The target is sirohydrochlorin cobaltochelatase from Planctomycetota, possibly a single domain of it: MQWLHDDTGTDSLGIVLIAHGSRRQSANEELERVAEGLRSRGFGCVVPSYLELAHPLIVEGGDICVTRGAKTILLLPYFLSSGRHVAEDLERARKELQERYADKVFLLAGPLGPHSLLVDILQQRVAEALVERDHISTSAQVD

The starting design is a 64-residue minibinder: QLTNSEQLQRKKEQTAAEADEVISFAEKQGNLALAEEQRKTKAKMMADFQEWIDEAKAEEAREQ

Computed backbone of the complex, before any changes:
């Protein structure tokens, strides 16, 4: 099975990649790096979007995806977990977009956790920290 | 390396262009109600960005 993905103007996926938003632009910059990571993996329409404190907001991000030709739009939270308030806000945004664009499909993914790959990421973080500790410990032993 | 206010200014410009794409798309679809709603949304976004830029510049000035 091989995929040939050079067709434009057909059903394409738009991703509204969602963070809380922050007055500290370094936090918002992280979402941009994650978005670029997704684009490098072949997701051509990824729009960083925010619950608050930054633009675009979620519904605005959905509008952008539709404008750019997406027919399926995934609201994709960049959170480890969603509390009740956040989950309600996300579903409200999905419904608002679905009402606005009856001919499109708006989906809402769950938060990042729980997920076995998060355990893999944590294991890598542990390994990285131990390498850094060992580098510090062995710097005087460099040939 | 961009300051917070410089990052906000670039984001403001990018967001304005994206809002213009949405407005133009709505107009081409004949959806004049959506186009008008999106013009109001763009105005609010630009006002929000300007407020945040002003705040960031004030913070940057205090850090001098």
């Amino acid at each position: 099975m091989q995929w040939l993905h050079d067709d434009t103007g057909t059903d394409s996926l738009g991703i509204v990649l969602i963070a809380h938003g922050s007055r500290r632009q370094s936090a918002n910059e992280e979402l941009e790096r994650v978005a670029e990571g997704l684009r490098s993996r072949g997701f051509g329409c990824v729009v960083p979007s925010y619950l608050e404190l930054a633009h675009p907001l979620i519904v605005e991000g959905g509008d952008i995806c539709v404008t750019r030709g997406a027919k399926t739009i995934l609201l994709l939270p960049y959170f480890l977990s969603s509390g009740r308030h956040v989950a309600e806000d996300l579903e409200r945004a999905r419904k608002e977009l679905q009402e606005r664009y009856a001919d499109k499909v708006f989906l809402l993914a769950g938060p990042l956790g729980p997920h076995s790959l998060l355990v893999d990421i944590l294991q890598q973080r542990v390994a990285e920290a131990l390498v850094e500790r060992d580098h510090i410990s062995t710097s005087a032993q460099v040939d | 390396q961009l300051t917070n206010s410089e990052q906000l200014q670039r984001k403001k410009e990018q967001t304005a262009a994206e809002a213009d794409e949405v407005i133009s798309f709505a107009e081409k679809q004949g959806n004049l109600a959506l186009a008008e709603e999106q013009r109001k949304t763009k105005a609010k976004m630009m006002a929000d960005f300007q407020e945040w830029i002003d705040e960031a510049k004030a913070e940057e000035a205090r850090e001098q």

Every structure here, and every verdict on whether binding rises, falls or holds, is computed rather than measured.

## Candidate 1

With arginine in place of Lys11, methionine in place of Val22 and glutamate in place of Phe25, does the binder improve on its parent, the best design so far, or regress? It is predicted to regress badly, and all three mutations are dropped.

In the parent's first helix, Lys11 forms a salt bridge with the target's Glu32, Val22 rests against its Asp63 and Ile64, and Phe25 covers its Val66 and Thr67. The candidate has no reliable modelled position on the target. Putting a charge where a ring lay may be costly, but no single mutation can be blamed.

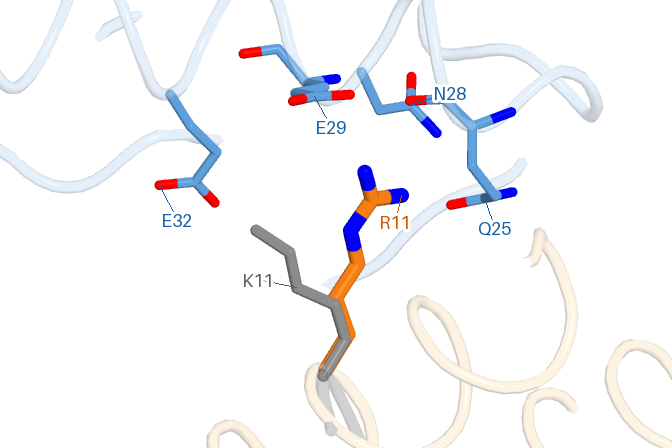
Arginine in place of Lys11, overlaid on the parent's pose near Gln25 and Glu32, with the old side chain gray, the new one orange and target residues blue. Each close-up shows one of several predicted models, with close polar atoms joined by dashes; the text counts only contacts that most of the models share.

## Candidate 2

Are glutamine in place of Asn4, tryptophan in place of Glu21 and tyrosine in place of Trp52 favourable together? They are computed to be strongly unfavourable, so the parent stays.

Asn4 touches the target's Gln25, Glu21 pairs with its Arg68, and Trp52, on the second helix, lies against its loop of Leu53, Ala54 and His55. The new complex is too uncertain to read, though a lost charge pair and a smaller ring are plausible costs.

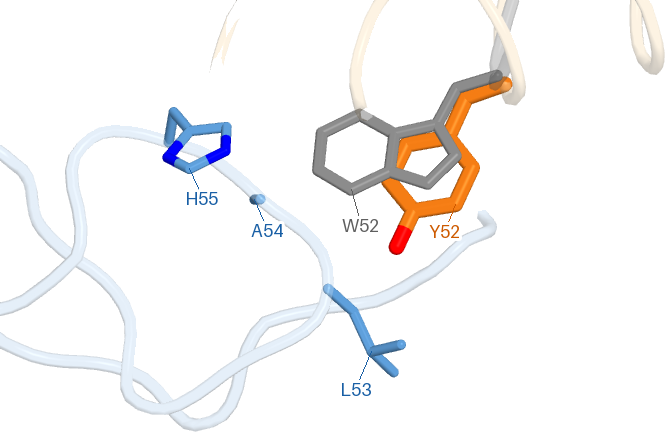
Tyrosine in place of Trp52, overlaid on the parent's pose beside target Leu53, Ala54 and His55.

## Candidate 3

Does the binder hold more tightly with glutamine in place of Glu21, histidine in place of Met45 and leucine in place of Trp52? Seemingly not; its predicted grip loosens greatly, and the parent stays.

Met45 ordinarily lies against the target's His55 and Glu60. Again no dependable pose emerges. This candidate and the previous one both give up Glu21 and Trp52, suggesting that at least one of them matters.

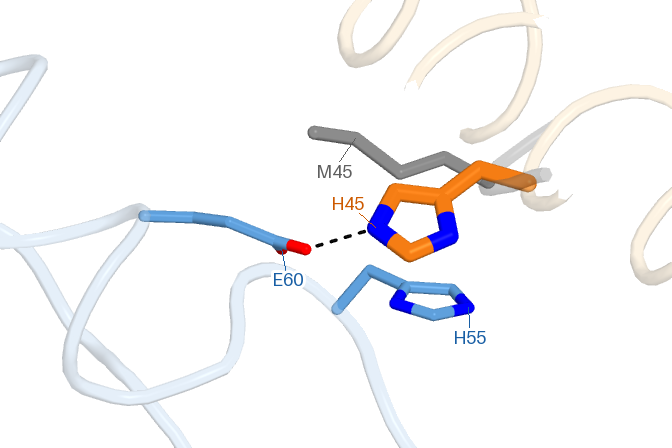
Histidine in place of Met45, with target His55 and Glu60.

## Candidate 4

What would you anticipate from glutamine in place of Asn4 alone? An improvement is predicted, and this becomes the parent.

Near the start of the first helix, asparagine only rests against the target's Gln25. Glutamine hydrogen-bonds to the backbone of Arg23 and Gln25 and lies against Arg24 and Gln25. Its extra methylene probably brings the amide within reach of that backbone. Candidate 2's decline therefore likely came from its other mutations.

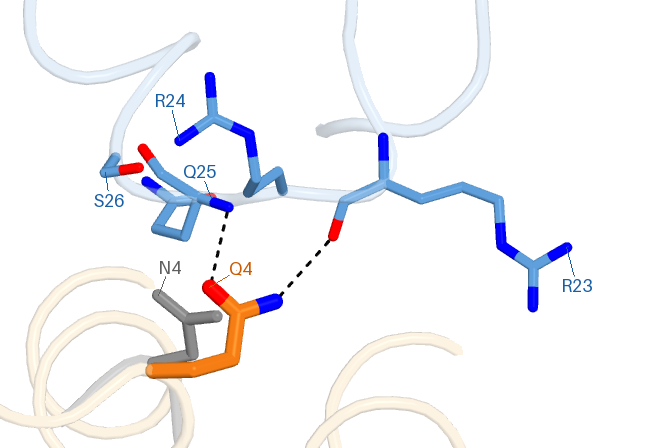
Glutamine in place of Asn4, beside target Arg23, Arg24 and Gln25.

## Candidate 5

With tyrosine in place of Glu37 and asparagine in place of Met45, how well does the binder bind? About as well as before, by prediction, and neither mutation is kept.

On the second helix, Glu37's salt bridge with the target's Arg100 gives way to a glancing tyrosine contact. Asn45 stays against the target's His55 and adds a hydrogen bond to Glu60. Loss and gain may cancel, or both may matter little.

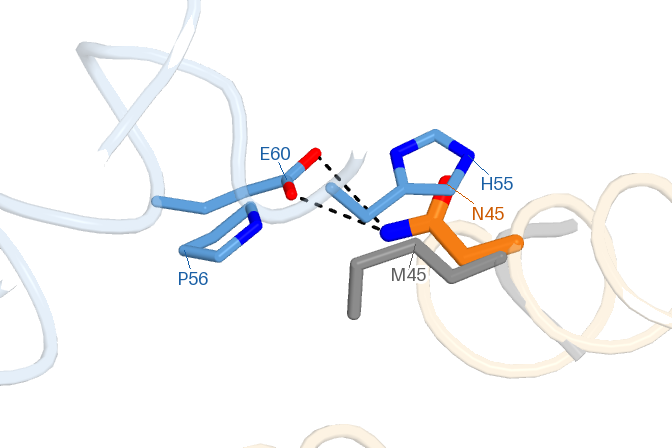
Asparagine in place of Met45, near target His55 and Glu60.

## Candidate 6

Do isoleucine in place of Gln38 and aspartate in place of Met45 bring an improvement or a regression? A large predicted regression, so both are discarded.

Gln38 hydrogen-bonds to the target's Asp63, which isoleucine cannot do; it merely grazes Asp63 and Arg100. Asp45 still meets His55 but puts a negative charge beside the target's Glu60. This acidic stretch probably prefers hydrogen-bond donors to either replacement.

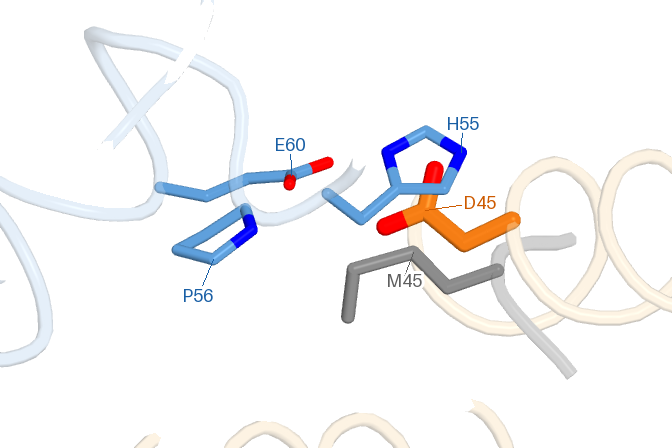
Aspartate in place of Met45, near target His55 and Glu60.

## Candidate 7

Is it favourable to put aspartate in place of Glu18 and histidine in place of Met45? It is computed to be very unfavourable, and the parent stands.

Asp18, in the first helix, keeps glutamate's contact with the target's Ile64 and its salt bridge with Arg68. His45 meets the target's His55, as methionine does, and also Glu60. Elsewhere, the binder's Glu21 gains contact with Thr67 while its Gln4 leaves Arg24. These modest shifts do not explain so large a decline.

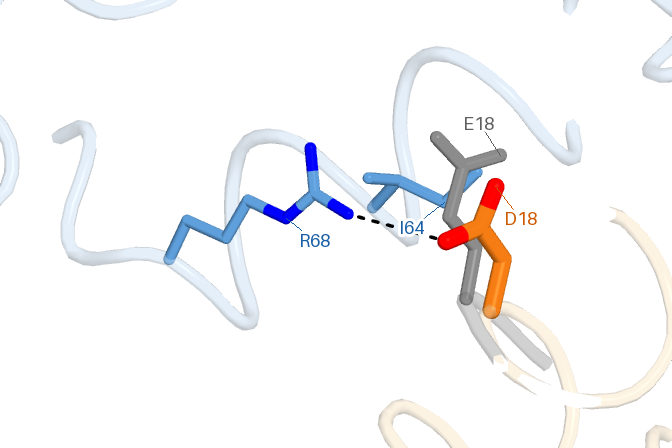
Aspartate in place of Glu18, with target Ile64 and Arg68.

## Candidate 8

Do lysine in place of Gln14, arginine in place of Gln38 and tyrosine in place of Phe49 tighten the hold? Seemingly yes, in the prediction, and all three pass into the new parent.

Gln14 has no steady partner, whereas lysine forms a salt bridge with the target's Glu32. Arg38 turns the hydrogen bond with the target's Asp63 into a salt bridge. Tyr49 keeps a ring against the target's His55 and adds a hydrogen bond to its backbone. Together these apparently outweigh Lys14 nearing the like-charged Arg39, Arg38 nearing Arg100, and the binder's Phe25 leaving Val66. The credit cannot be divided.

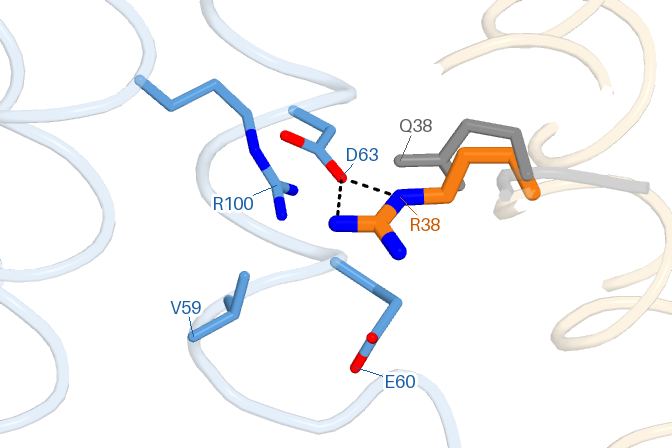
Arginine in place of Gln38, among target Glu60, Asp63 and Arg100.

## Candidate 9

If you tried tyrosine in place of Glu18, what would you expect? A steep decline is predicted, and glutamate stays.

The ring touches the target's Val47, Pro56 and Ile64, but the salt bridge with Arg68 disappears. At the target's His55, the binder's Thr15 gains a contact and Asp48 loses one. The extra nonpolar contact probably cannot repay the lost charge pair. Yet aspartate kept that pair in candidate 7 and still fared poorly alongside His45, so charge may not be everything.

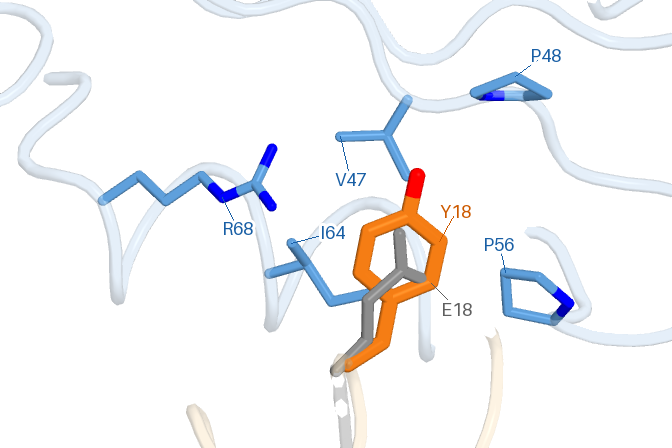
Tyrosine in place of Glu18, among target Val47, Pro56, Ile64 and Arg68.

## Candidate 10

How well does the binder bind with asparagine in place of Leu8, glutamine in place of Lys14 and serine in place of Met45? Less well than before, by prediction, so none is kept.

Asn8 adds a hydrogen bond to leucine's contact with the target's Gln25, and Ser45 still meets His55. Gln14, however, only brushes the target's Glu32, and the binder's Glu18 loses its salt bridge with Arg68. Although the binder's Glu21 and Arg38 gain contacts, its Thr41 and Asp48 lose some. The broken charge pairs are a plausible cause.

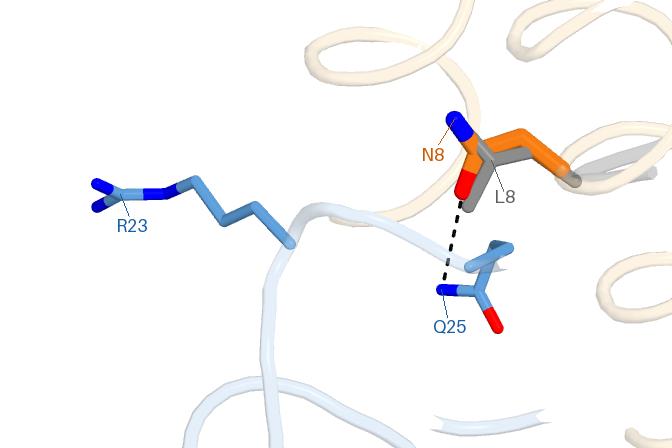
Asparagine in place of Leu8, near target Arg23 and Gln25.

## Candidate 11

Is glutamine in place of Val22 an improvement or a regression? A large computed regression, and valine stays.

Valine sits against the target's Asp63 and Ile64. Glutamine keeps Ile64 and hydrogen-bonds to Thr67, but the binder's Lys14 and Glu21 lose their salt bridges with Glu32 and Arg68. A longer side chain may shift the whole first helix, which would also fit the methionine in candidate 1.

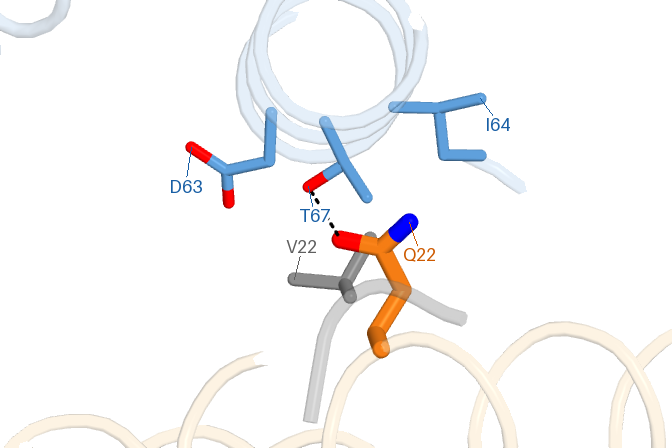
Glutamine in place of Val22, with target Asp63, Ile64 and Thr67.

## Candidate 12

Are leucine in place of Gln7 and phenylalanine in place of Leu34 favourable or unfavourable? Favourable, the prediction says, and both enter the new parent.

In the first helix, Gln7 touches the target's Gln25 and hydrogen-bonds to the backbone of Ser26. Leucine gives up that bond and lies across Gln25, Ser26 and Glu29. In the second helix, Leu34 only skims the target's Arg100 and Tyr101, while phenylalanine settles against Arg100, though the binder's Glu37 loses its salt bridge there. Polar side chains have nonpolar stems, and covering them may be what helps at either site.

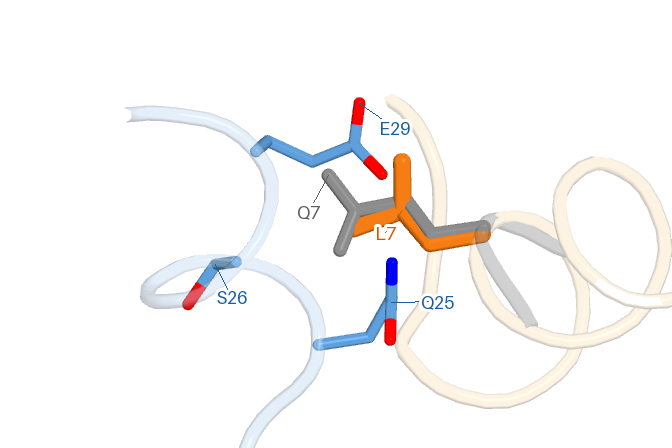
Leucine in place of Gln7, with target Gln25, Ser26 and Glu29.

## Candidate 13

Does glutamine in place of both Met45 and Tyr49 give a tighter hold? Seemingly not; the modelled grip loosens, and the parent stays.

Both glutamines touch the target's His55, and Gln45 hydrogen-bonds to Glu60. Tyrosine's ring and its bond to the His55 backbone are gone, although the binder's Lys11 now bonds to that backbone. Since an amide at position 45 was tolerated in candidate 5, losing tyrosine is the likelier cost.

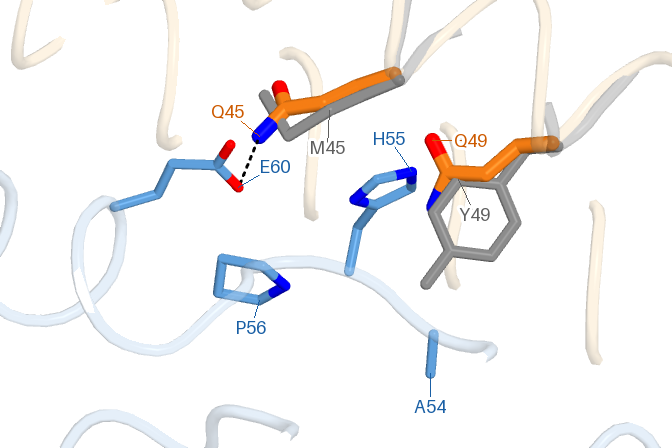
Glutamine in place of Met45 and Tyr49, near target His55 and Glu60.

## Candidate 14

What would you anticipate from tryptophan in place of Leu7? A decline is computed, and leucine stays.

Tryptophan keeps the target's Gln25 and Glu29 but trades Ser26 for Asn28, and the binder's Lys11 loses touch with Gln25. The broad ring may fit this helix surface less snugly than leucine.

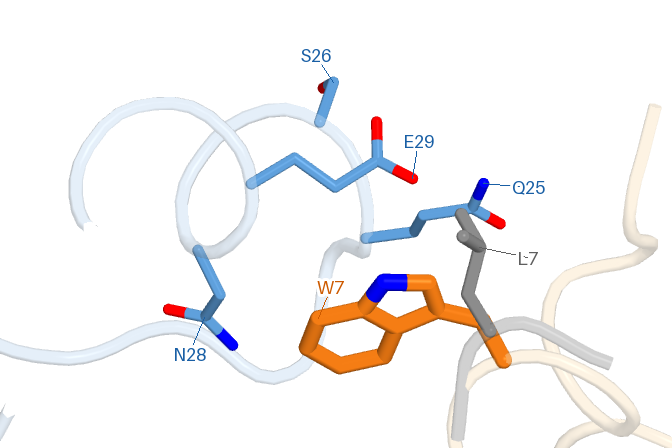
Tryptophan in place of Leu7, among target Gln25, Ser26, Asn28 and Glu29.

## Candidate 15

With phenylalanine in place of Leu8 and arginine in place of Lys11, how well does the binder bind? Less well than its parent, by prediction, so both are dropped.

Before and after, both positions touch the target's Gln25, and position 11 forms a salt bridge with Glu32. The larger side chains find no new partners, and the contacts leave the decline unexplained.

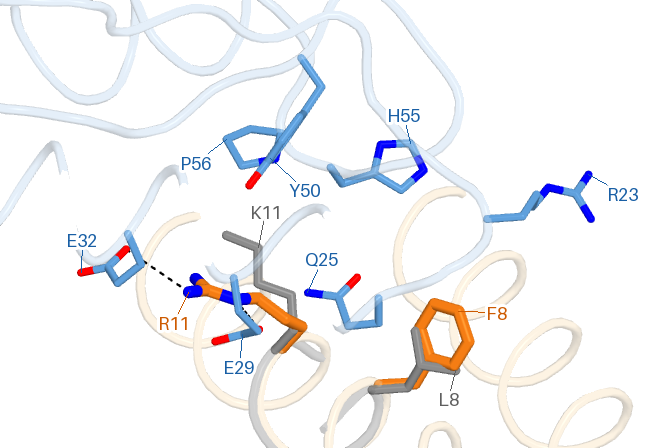
Phenylalanine in place of Leu8 and arginine in place of Lys11, near target Gln25 and Glu32.

## Candidate 16

Is phenylalanine in place of Leu7 an improvement or a regression? A predicted regression, and the parent stands.

Like tryptophan, it exchanges the target's Ser26 for Asn28. The binder's Lys11 gains a hydrogen bond to Tyr50, but both Leu8 and Lys11 come away from Gln25. An aromatic ring here seems to disturb its neighbours.

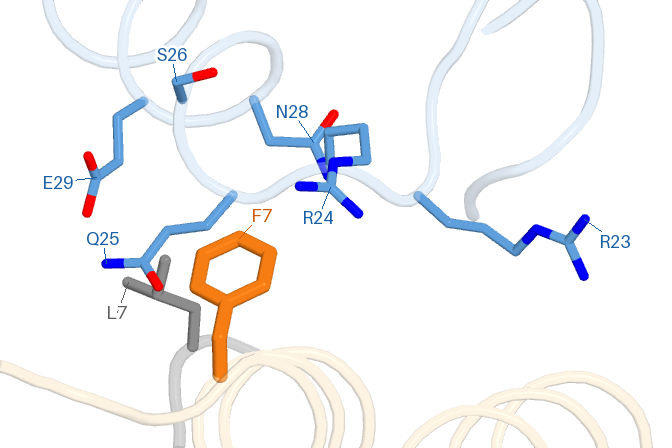
Phenylalanine in place of Leu7, among target Gln25, Ser26, Asn28 and Glu29.

## What the target wants

The best design is candidate 12, which carries Gln4, Leu7, Lys14, Phe34, Arg38 and Tyr49. It is predicted to bind far better than the starting design, with a confidently modelled interface.

Its sequence is: QLTQSELLQRKKEKTAAEADEVISFAEKQGNLAFAEERRKTKAKMMADYQEWIDEAKAEEAREQ

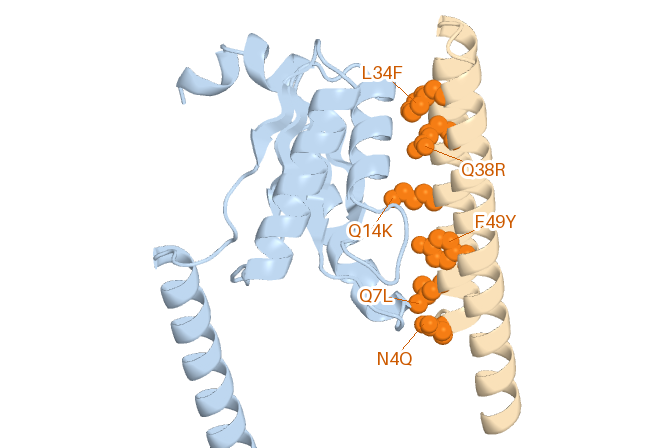
The final complex, with the target pale blue, the binder pale orange and side chains that differ from the start as orange spheres.

Along the binder's first helix, the predictions favor glutamine at 4 to reach the target's backbone, and leucines at 7 and 8 against its Gln25. They favor lysines at 11 and 14 facing the target's Glu32, and glutamates at 18 and 21 facing Arg68. Compact Val22 sits against the target's Ile64, with Phe25 beside it on Thr67.

Along the second helix, they favor Phe34 against the target's Arg100, and Arg38 pairing with its Glu60 and Asp63. The binder's Met45, Asp48, Tyr49 and Trp52 gather around the target's His55, contributing nonpolar contact and hydrogen bonds. Many of these preferences rest on grouped mutations and remain tentative.

The clearest things to avoid, each predicted to weaken binding on its own, are aromatic rings at binder positions 7 and 18 and glutamine at 22. An acid at 45, next to the target's Glu60, is also suspect. Throughout, the predictions favor keeping the first helix's salt bridges over adding a contact that disrupts them.